Student: The target is a transglycosylase SLT domain-containing protein from Candidatus Moranbacteria.

Target sequence: MEEAVEFASEKTGVRKDFLMGMLVVESDLGRNTGQCSYREVEEGAERAYQNGQLSQRAYNTFIERREKIKGIAEKIGRDYEEVRVSCNPSRYAGTGGAMGIPQFMPDTWLLFEDKIGELVGKDNPDPWVVKDGVVAMALLLSDTPGVTKHNYYAERNAAKMYLSGTTSWQYDWYANQILYWASNYRRLLG

Starting nanobody, numbered sequentially: QVQLQESGGGLVQAGGSLRLSCAASGRTDGILMMGWFRQAPGKEREFVATVHVRIGTIVYADFVKGRFTLSRDNAKNMVYLQMNSLKPEDTAVYYCGALEPYPRGGKRSATVYWGQGTQVTVSS

Structure prediction before any mutation:
Amino acid sequence: MEEAVEFASEKTGVRKDFLMGMLVVESDLGRNTGQCSYREVEEGAERAYQNGQLSQRAYNTFIERREKIKGIAEKIGRDYEEVRVSCNPSRYAGTGGAMGIPQFMPDTWLLFEDKIGELVGKDNPDPWVVKDGVVAMALLLSDTPGVTKHNYYAERNAAKMYLSGTTSWQYDWYANQILYWASNYRRLLG
Amino acid sequence: QVQLQESGGGLVQAGGSLRLSCAASGRTDGILMMGWFRQAPGKEREFVATVHVRIGTIVYADFVKGRFTLSRDNAKNMVYLQMNSLKPEDTAVYYCGALEPYPRGGKRSATVYWGQGTQVTVSS
């Protein structure tokens, strides 16, 4: 884990301790990349659609997303039904499937895939490989202005953008946990 | 859905103590964080304390200065805020919150579930 974070920090300019804080909060330092198999996610989506709990548009979006994760899994030699992903949220069946170390949805992974591959030296980077996933996380965080200058407020905003796509005050407590662990993650390494 | 119920608010003299409780019910297995915010009349809602549900880390706002203690009973899905040495400026509605991450349209997003709030009034 720490070697992957050092590498990602050097390649992206994102502060090492900030990446460590993100990894603690998001995945318990890679120990939890999701509690469900993708099979469970797709079965939940099918049930919800059959029960009238997904609109046709939401179901079509799920189908498109499933095709993306199938393609990603095939390129890296993994069975798309068996990969460990986030479960369906309580509110939105079929919207589970956040992948691997960075907890990226397939669309987000594909957006960064070429750059991740360039930085890690692979044609087909893998969200479940620690180094590849940490680079992916760092790339998304670096999109927030000021993060690569290690500005305190920029890092808070990047964390909130990573979580929610917004910098709303209602997500401050997520940023607070991340910055706490950015300063304290060494207690977990012993 | 996640539902939150606060209790334990009330009127207390300055220097006194109150213990707020928050019960979470419904589908709680996706909750990442729980905690407390407060809102005084005419002010914005402000962070008080949070716990990371899986790791157990607790982070407090600076104004707490050791007067409040957040704790969690995992078996009962309960979160508590023990408030000691209360001051009139602590008068506010205290809200329990729970944060559940979820994807939206292929991107990460999140929902914050809020309780209805419990009034804390500290008389001088």

Tutor: Every structure and binding outcome here is a computed prediction, and nothing is measured.

Student: The first round is L99A/R108K/S109G/Y113I, all in CDR3. L99 packs against target L163 and W173, R108 forms a salt bridge with target E26, S109 pairs backbones with L163, and Y113 grazes target S90 and R91. Is predicted binding worse than for the starting baseline?

Tutor: Yes, far worse, with no reliable pose. Shrinking L99 may leave a hydrophobic gap, but the mutations cannot be judged separately.

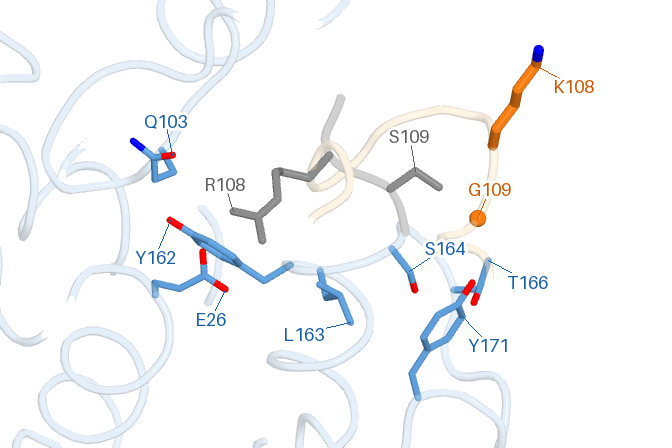
R108K/S109G laid onto the earlier pose near target E26 and L163, with old side chains gray, new ones orange and target residues blue. The close-ups each come from a single predicted structure, whose polar contacts are dashed; the text follows the consensus of the predictions, so the two can differ.

Student: In R27Y/T50M/T57S/G106K, R27 touches target S90, and T50 target W173 and Q177. T57 hydrogen-bonds to target Q177 and W181 and packs against Y180, while G106's backbone bonds to target T108. Harmful or helpful?

Tutor: Harmful, in the prediction. Most contacts survive and K106 reaches target D107, but S57 leaves Y180. Threonine's missing methyl may account for some of the loss.

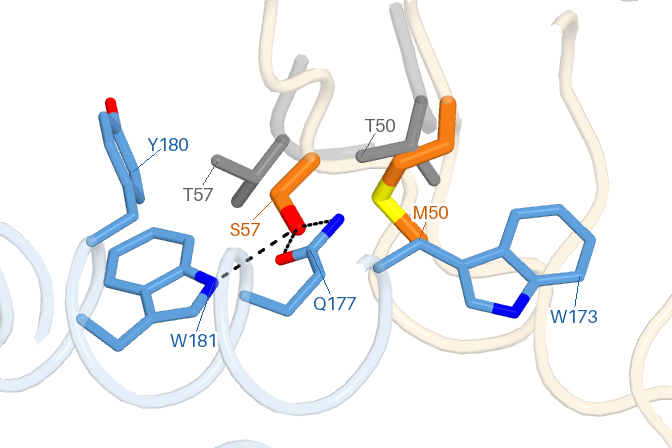
T57S/T50M near target W173, Q177, Y180 and W181.

Student: With I31T/P103F, I31 in CDR1 has no lasting contact, and P103 in CDR3 rests on target T95 and M105. Is binding expected to be tighter or looser?

Tutor: Tighter, so this becomes the baseline. F103 packs against target A98 and M105, and its backbone bonds to T95. The larger ring plausibly fills this patch better, though T31, still without steady contact, could contribute indirectly.

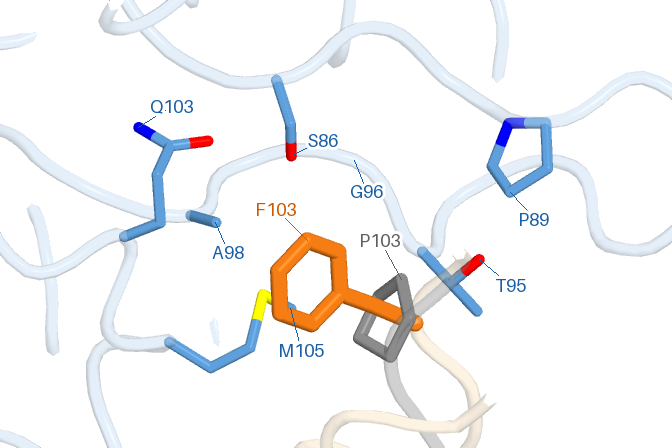
P103F beside target T95, A98 and M105.

Student: G35N/F103N replaces that ring and a CDR1 glycine that brushes target W173. Is the modelled binding worse?

Tutor: Yes, much worse, and no dependable pose emerges. Polar asparagine probably suits the A98 and M105 patch poorly, and a side chain at binder position 35 may cause crowding.

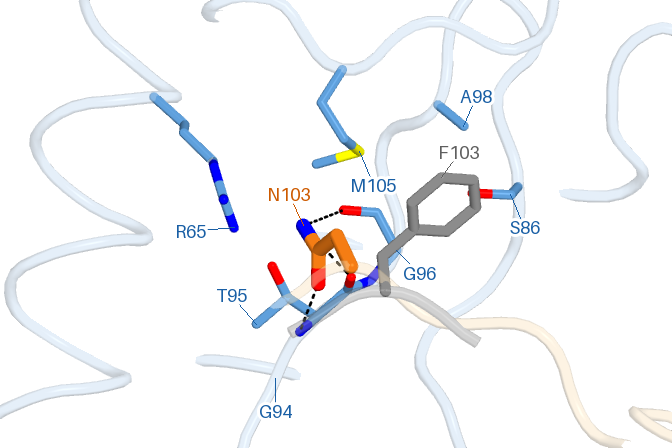
F103N near target T95, A98 and M105.

Student: Next is L32I/G105R/K107I/R108K. L32 packs against target Y174, G105 grazes target R65, K107 has no stable partner, and R108 contacts target E26 and L163. Does it hurt or help?

Tutor: It is predicted to hurt. K108 keeps the salt bridge, but I32 only skims Y174, and R105 lands near target R57. Repulsion between those positive charges is one possible cause.

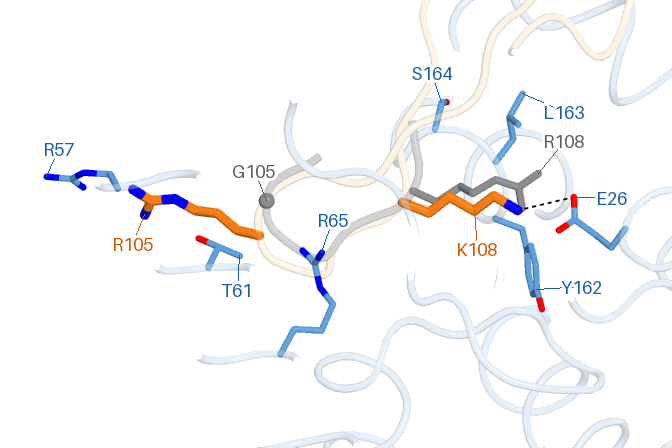
R108K/G105R with target E26, R57 and R65.

Student: G105P/S109T changes that same glycine, plus a serine lightly touching target L163 and S164 in this baseline. Tighter or looser?

Tutor: Looser, by the prediction, although P105 meets target T61 and T109 bonds to the backbone of S164. The contacts don't explain it; perhaps the loop needs glycine's flexibility at 105.

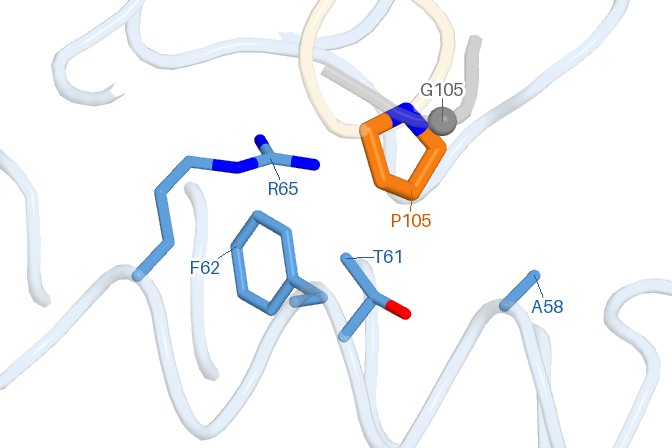
G105P near target T61 and R65.

Student: In H52Y/A98T, H52 of CDR2 packs against target V25 and bonds to its backbone, while binder A98 just reaches target W173. Is the variant predicted to bind worse?

Tutor: Yes, far worse. Y52 keeps the V25 contacts, but binder I55 leaves target V24, and T57 loses its hydrogen bonds to Q177 and W181. The bulkier tyrosine may displace CDR2, although A98T could share the blame.

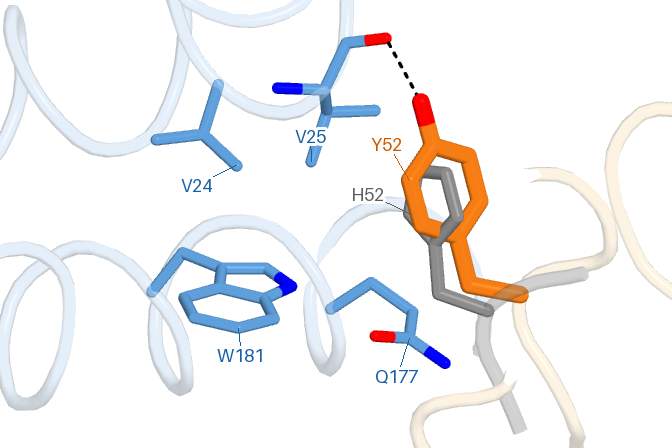
H52Y among target V24, V25, Q177 and W181.

Student: L99S/T111D alters the leucine on target L163 and W173, and a threonine at the fringe of target R91 and Y171. Harmful or helpful?

Tutor: Very harmful in the prediction, leaving no credible pose. Both variants that shrink L99 fare badly, suggesting its hydrophobic bulk matters, though neither changes it alone.

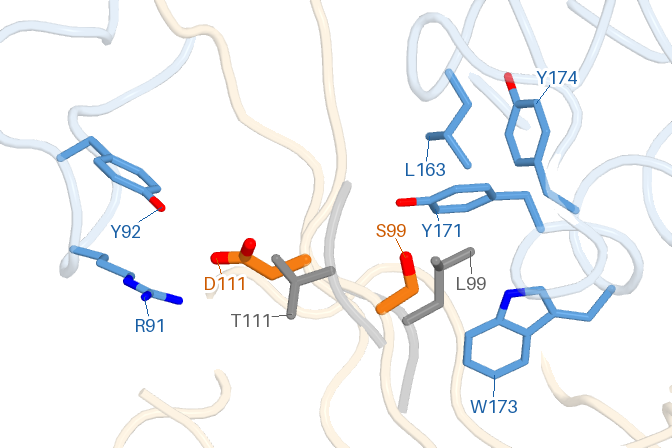
L99S/T111D near target R91, L163, Y171 and W173.

Student: G106I/R108M changes a glycine lying loosely by target R65, D107 and T108, and the arginine paired with target E26. Does the modelled grip tighten or loosen?

Tutor: It loosens greatly, and the pose is uncertain. Methionine cannot form the salt bridge, and branched isoleucine may strain the loop.

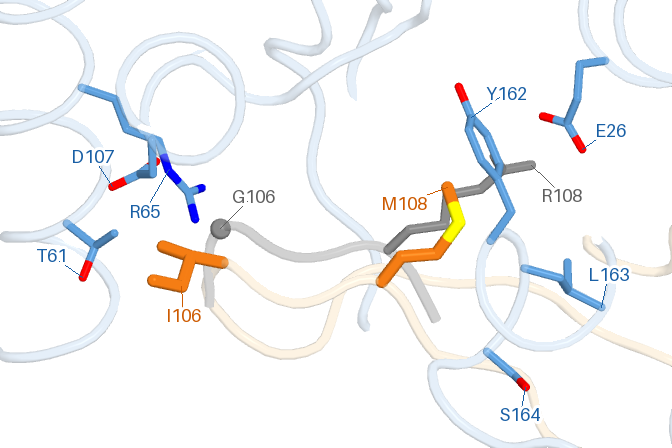
R108M/G106I near target E26, R65 and D107.

Student: For I55Y/A98D, I55 lies against target V24 and W181, and binder A98 grazes target W173. Is predicted binding worse?

Tutor: Yes, by a wide margin, with no convincing pose. Tyrosine may be too large there, or aspartate may put an unpaired charge beside the tryptophan.

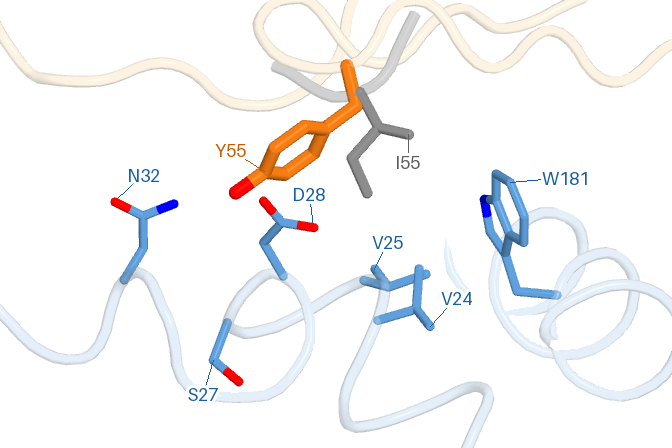
I55Y laid onto the earlier pose near target V24, D28 and W181.

Student: In L32I/Y102H, L32 sits on target Y174, and Y102 on target P89 and Y92. Does that harm the complex or help it?

Tutor: Neither; the prediction is roughly neutral, so the baseline stays. I32 holds Y174, while H102 only brushes target A93 and T95. Tyrosine's packing seems dispensable, or gains elsewhere offset it, such as binder M33 reaching target W173.

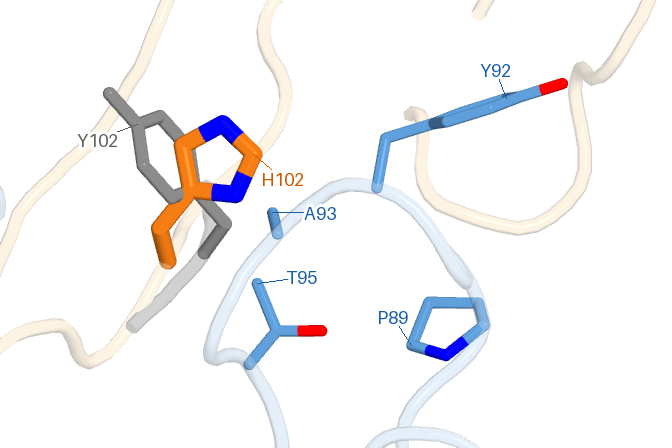
Y102H near target P89, Y92, A93 and T95.

Student: H52L/G106D replaces the histidine bonded to target V25 and the glycine near target R65 and D107. Tighter or looser?

Tutor: Predicted binding is about the same, and it isn't kept. L52 still touches V25, without the hydrogen bond. D106 forms a salt bridge with R65 but sits near negative D107, and framework contacts with target W169 and W173 disappear. Gains and losses may cancel.

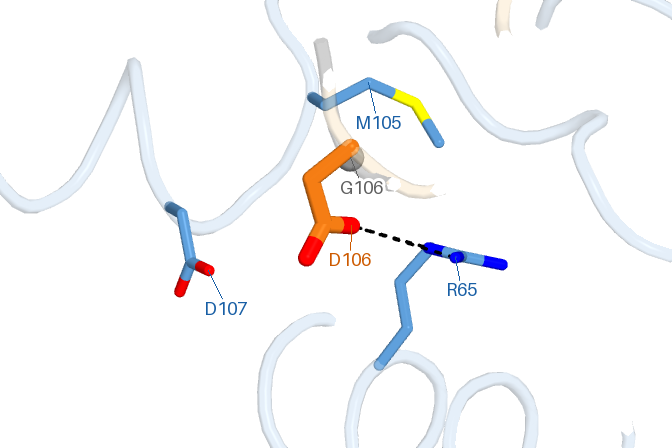
G106D with target R65, M105 and D107.

Student: With M33L/Y102H, M33 in CDR1 packs against target Y174 and Q177, and Y102 against target P89 and Y92. Is it expected to bind worse?

Tutor: No, it is equivalent, and the baseline stands. L33 adds target W173, and H102 keeps tyrosine's partners this time. Both replacements appear tolerable.

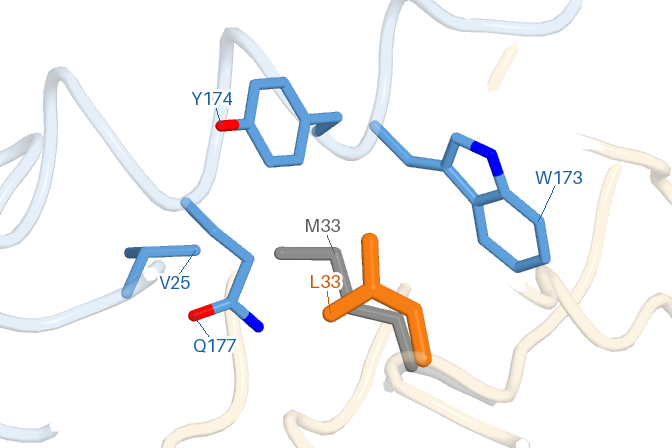
M33L beside target W173, Y174 and Q177.

Student: G30N/M33L pairs the same methionine mutation with one at a CDR1 glycine lacking steady contact. Harmful or helpful?

Tutor: Helpful in the prediction, and both are carried forward. L33 again adds target W173, and N30 brushes target P89, which binder Y102 releases. Leucine may fit the aromatic surface better, but given the previous round, the gain may depend on N30 or on keeping Y102.

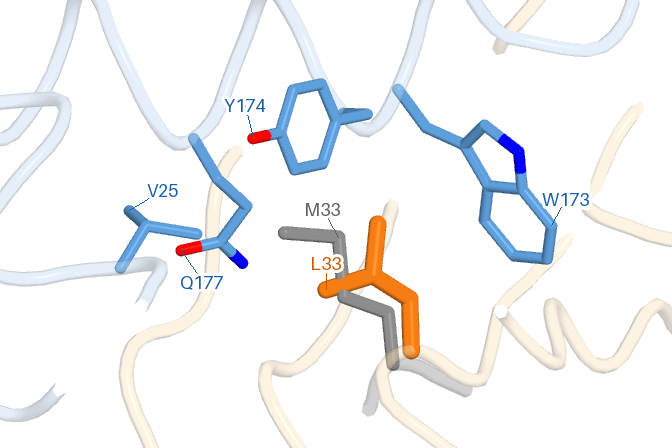
M33L against target W173, Y174 and Q177.

Student: Next comes L33I/G35N/F103L/V112I. L33 contacts target W173, Y174 and Q177, G35 grazes W173, F103 covers target A98 and M105, and V112 meets target Q170, Y171 and W173. Tighter or looser?

Tutor: Far looser by prediction, with no trustworthy pose. Even conservative hydrophobic swaps can spoil a fit. Both G35N variants fare badly, but both also remove F103, so the cause is unresolved.

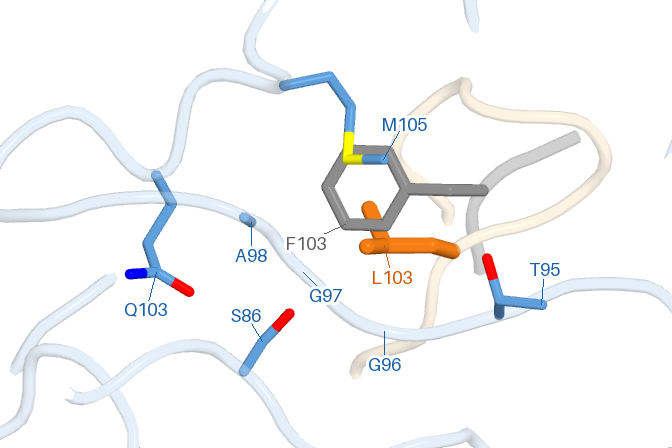
F103L near target T95, A98 and M105.

Student: In T50V/R108S, T50 rests on target W173 and Q177, and R108 pairs with target E26. Is the predicted binding worse?

Tutor: Yes, much worse. V50 keeps its contacts. S108 bonds to the backbone of target Y162 and still touches L163, but the salt bridge is gone, which is the likelier cause.

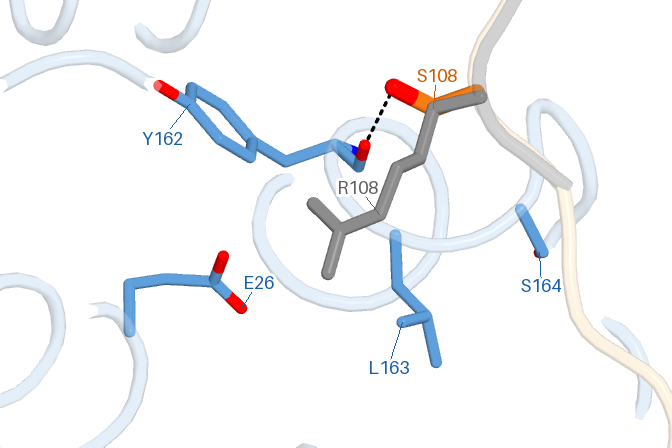
R108S near target E26, Y162 and L163.

Student: R108S/A110G changes that arginine along with A110, which packs against target L163 and Y171 and bonds to Y171 through its backbone. Does it hurt or help?

Tutor: It is predicted to hurt badly. S108 again lacks the salt bridge, and G110 keeps the backbone bond but loses the packing. Every variant without a positive charge at 108 fares very poorly, which points to E26 as an anchor.

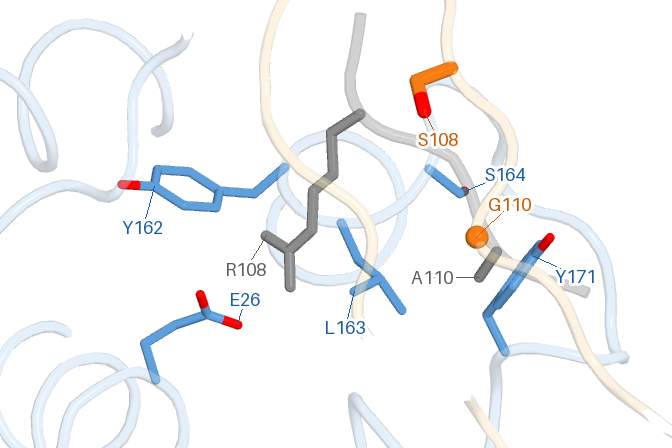
R108S/A110G near target E26, L163 and Y171.

Student: In R27L/L32M/I55L/S109V, R27 touches target S90, L32 target Y174, and I55 target V24 and W181, while S109 skims target L163 and S164. Tighter or looser?

Tutor: Tighter in the prediction, making it the new baseline. L27 has no steady contact, M32 keeps Y174, L55 trades W181 for target D28 while holding V24, and V109 still only skims. Subtle improvements in fit are plausible, but the contacts single out no mutation.

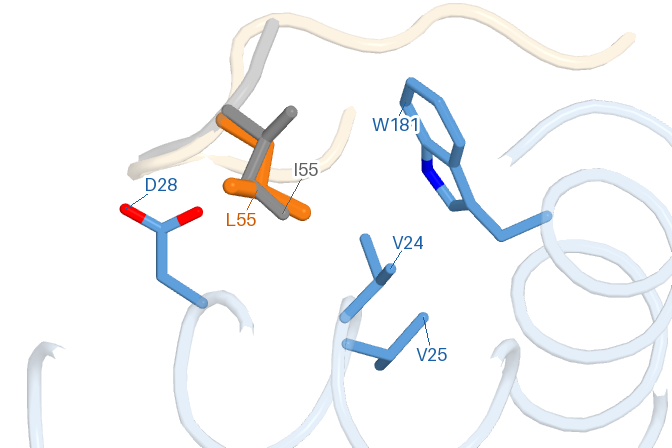
I55L among target V24, D28 and W181.

Student: Which design is best overall?

Tutor: That last one, which combines I31T/P103F, G30N/M33L and R27L/L32M/I55L/S109V. It has a confidently modelled interface and is predicted to bind far better than the start.

Final sequence: QVQLQESGGGLVQAGGSLRLSCAASGLTDNTMLMGWFRQAPGKEREFVATVHVRLGTIVYADFVKGRFTLSRDNAKNMVYLQMNSLKPEDTAVYYCGALEPYFRGGKRVATVYWGQGTQVTVSS

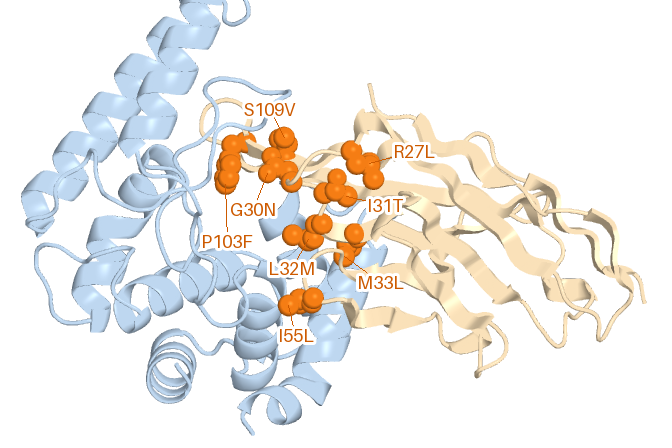
The final complex, with the target pale blue, the binder pale orange and side chains that differ from the start as orange spheres.

Student: What does this target want from a binder?

Tutor: The predictions favor hydrophobic coverage of target L163, W169, Y171, W173 and Y174. Binder L33, L99, A110 and V112 supply it, with leucine or methionine at 32 and framework residues F37, R45, F47 and W114. They also favor a positive residue at binder 108, preferably arginine, for target E26, and phenylalanine at 103 against target A98 and M105. In CDR2, they favor a medium aliphatic residue at 55 on target V24, and threonine at 57 bonding to target Q177 and W181. Binder position 102 appears more forgiving.

The predictions disfavor variants that shrink L99, neutralize 108, put tyrosine at 52 or 55, enlarge G35 or A98 of the binder, or replace G105. Because mutations always come in groups here, these preferences remain inferences.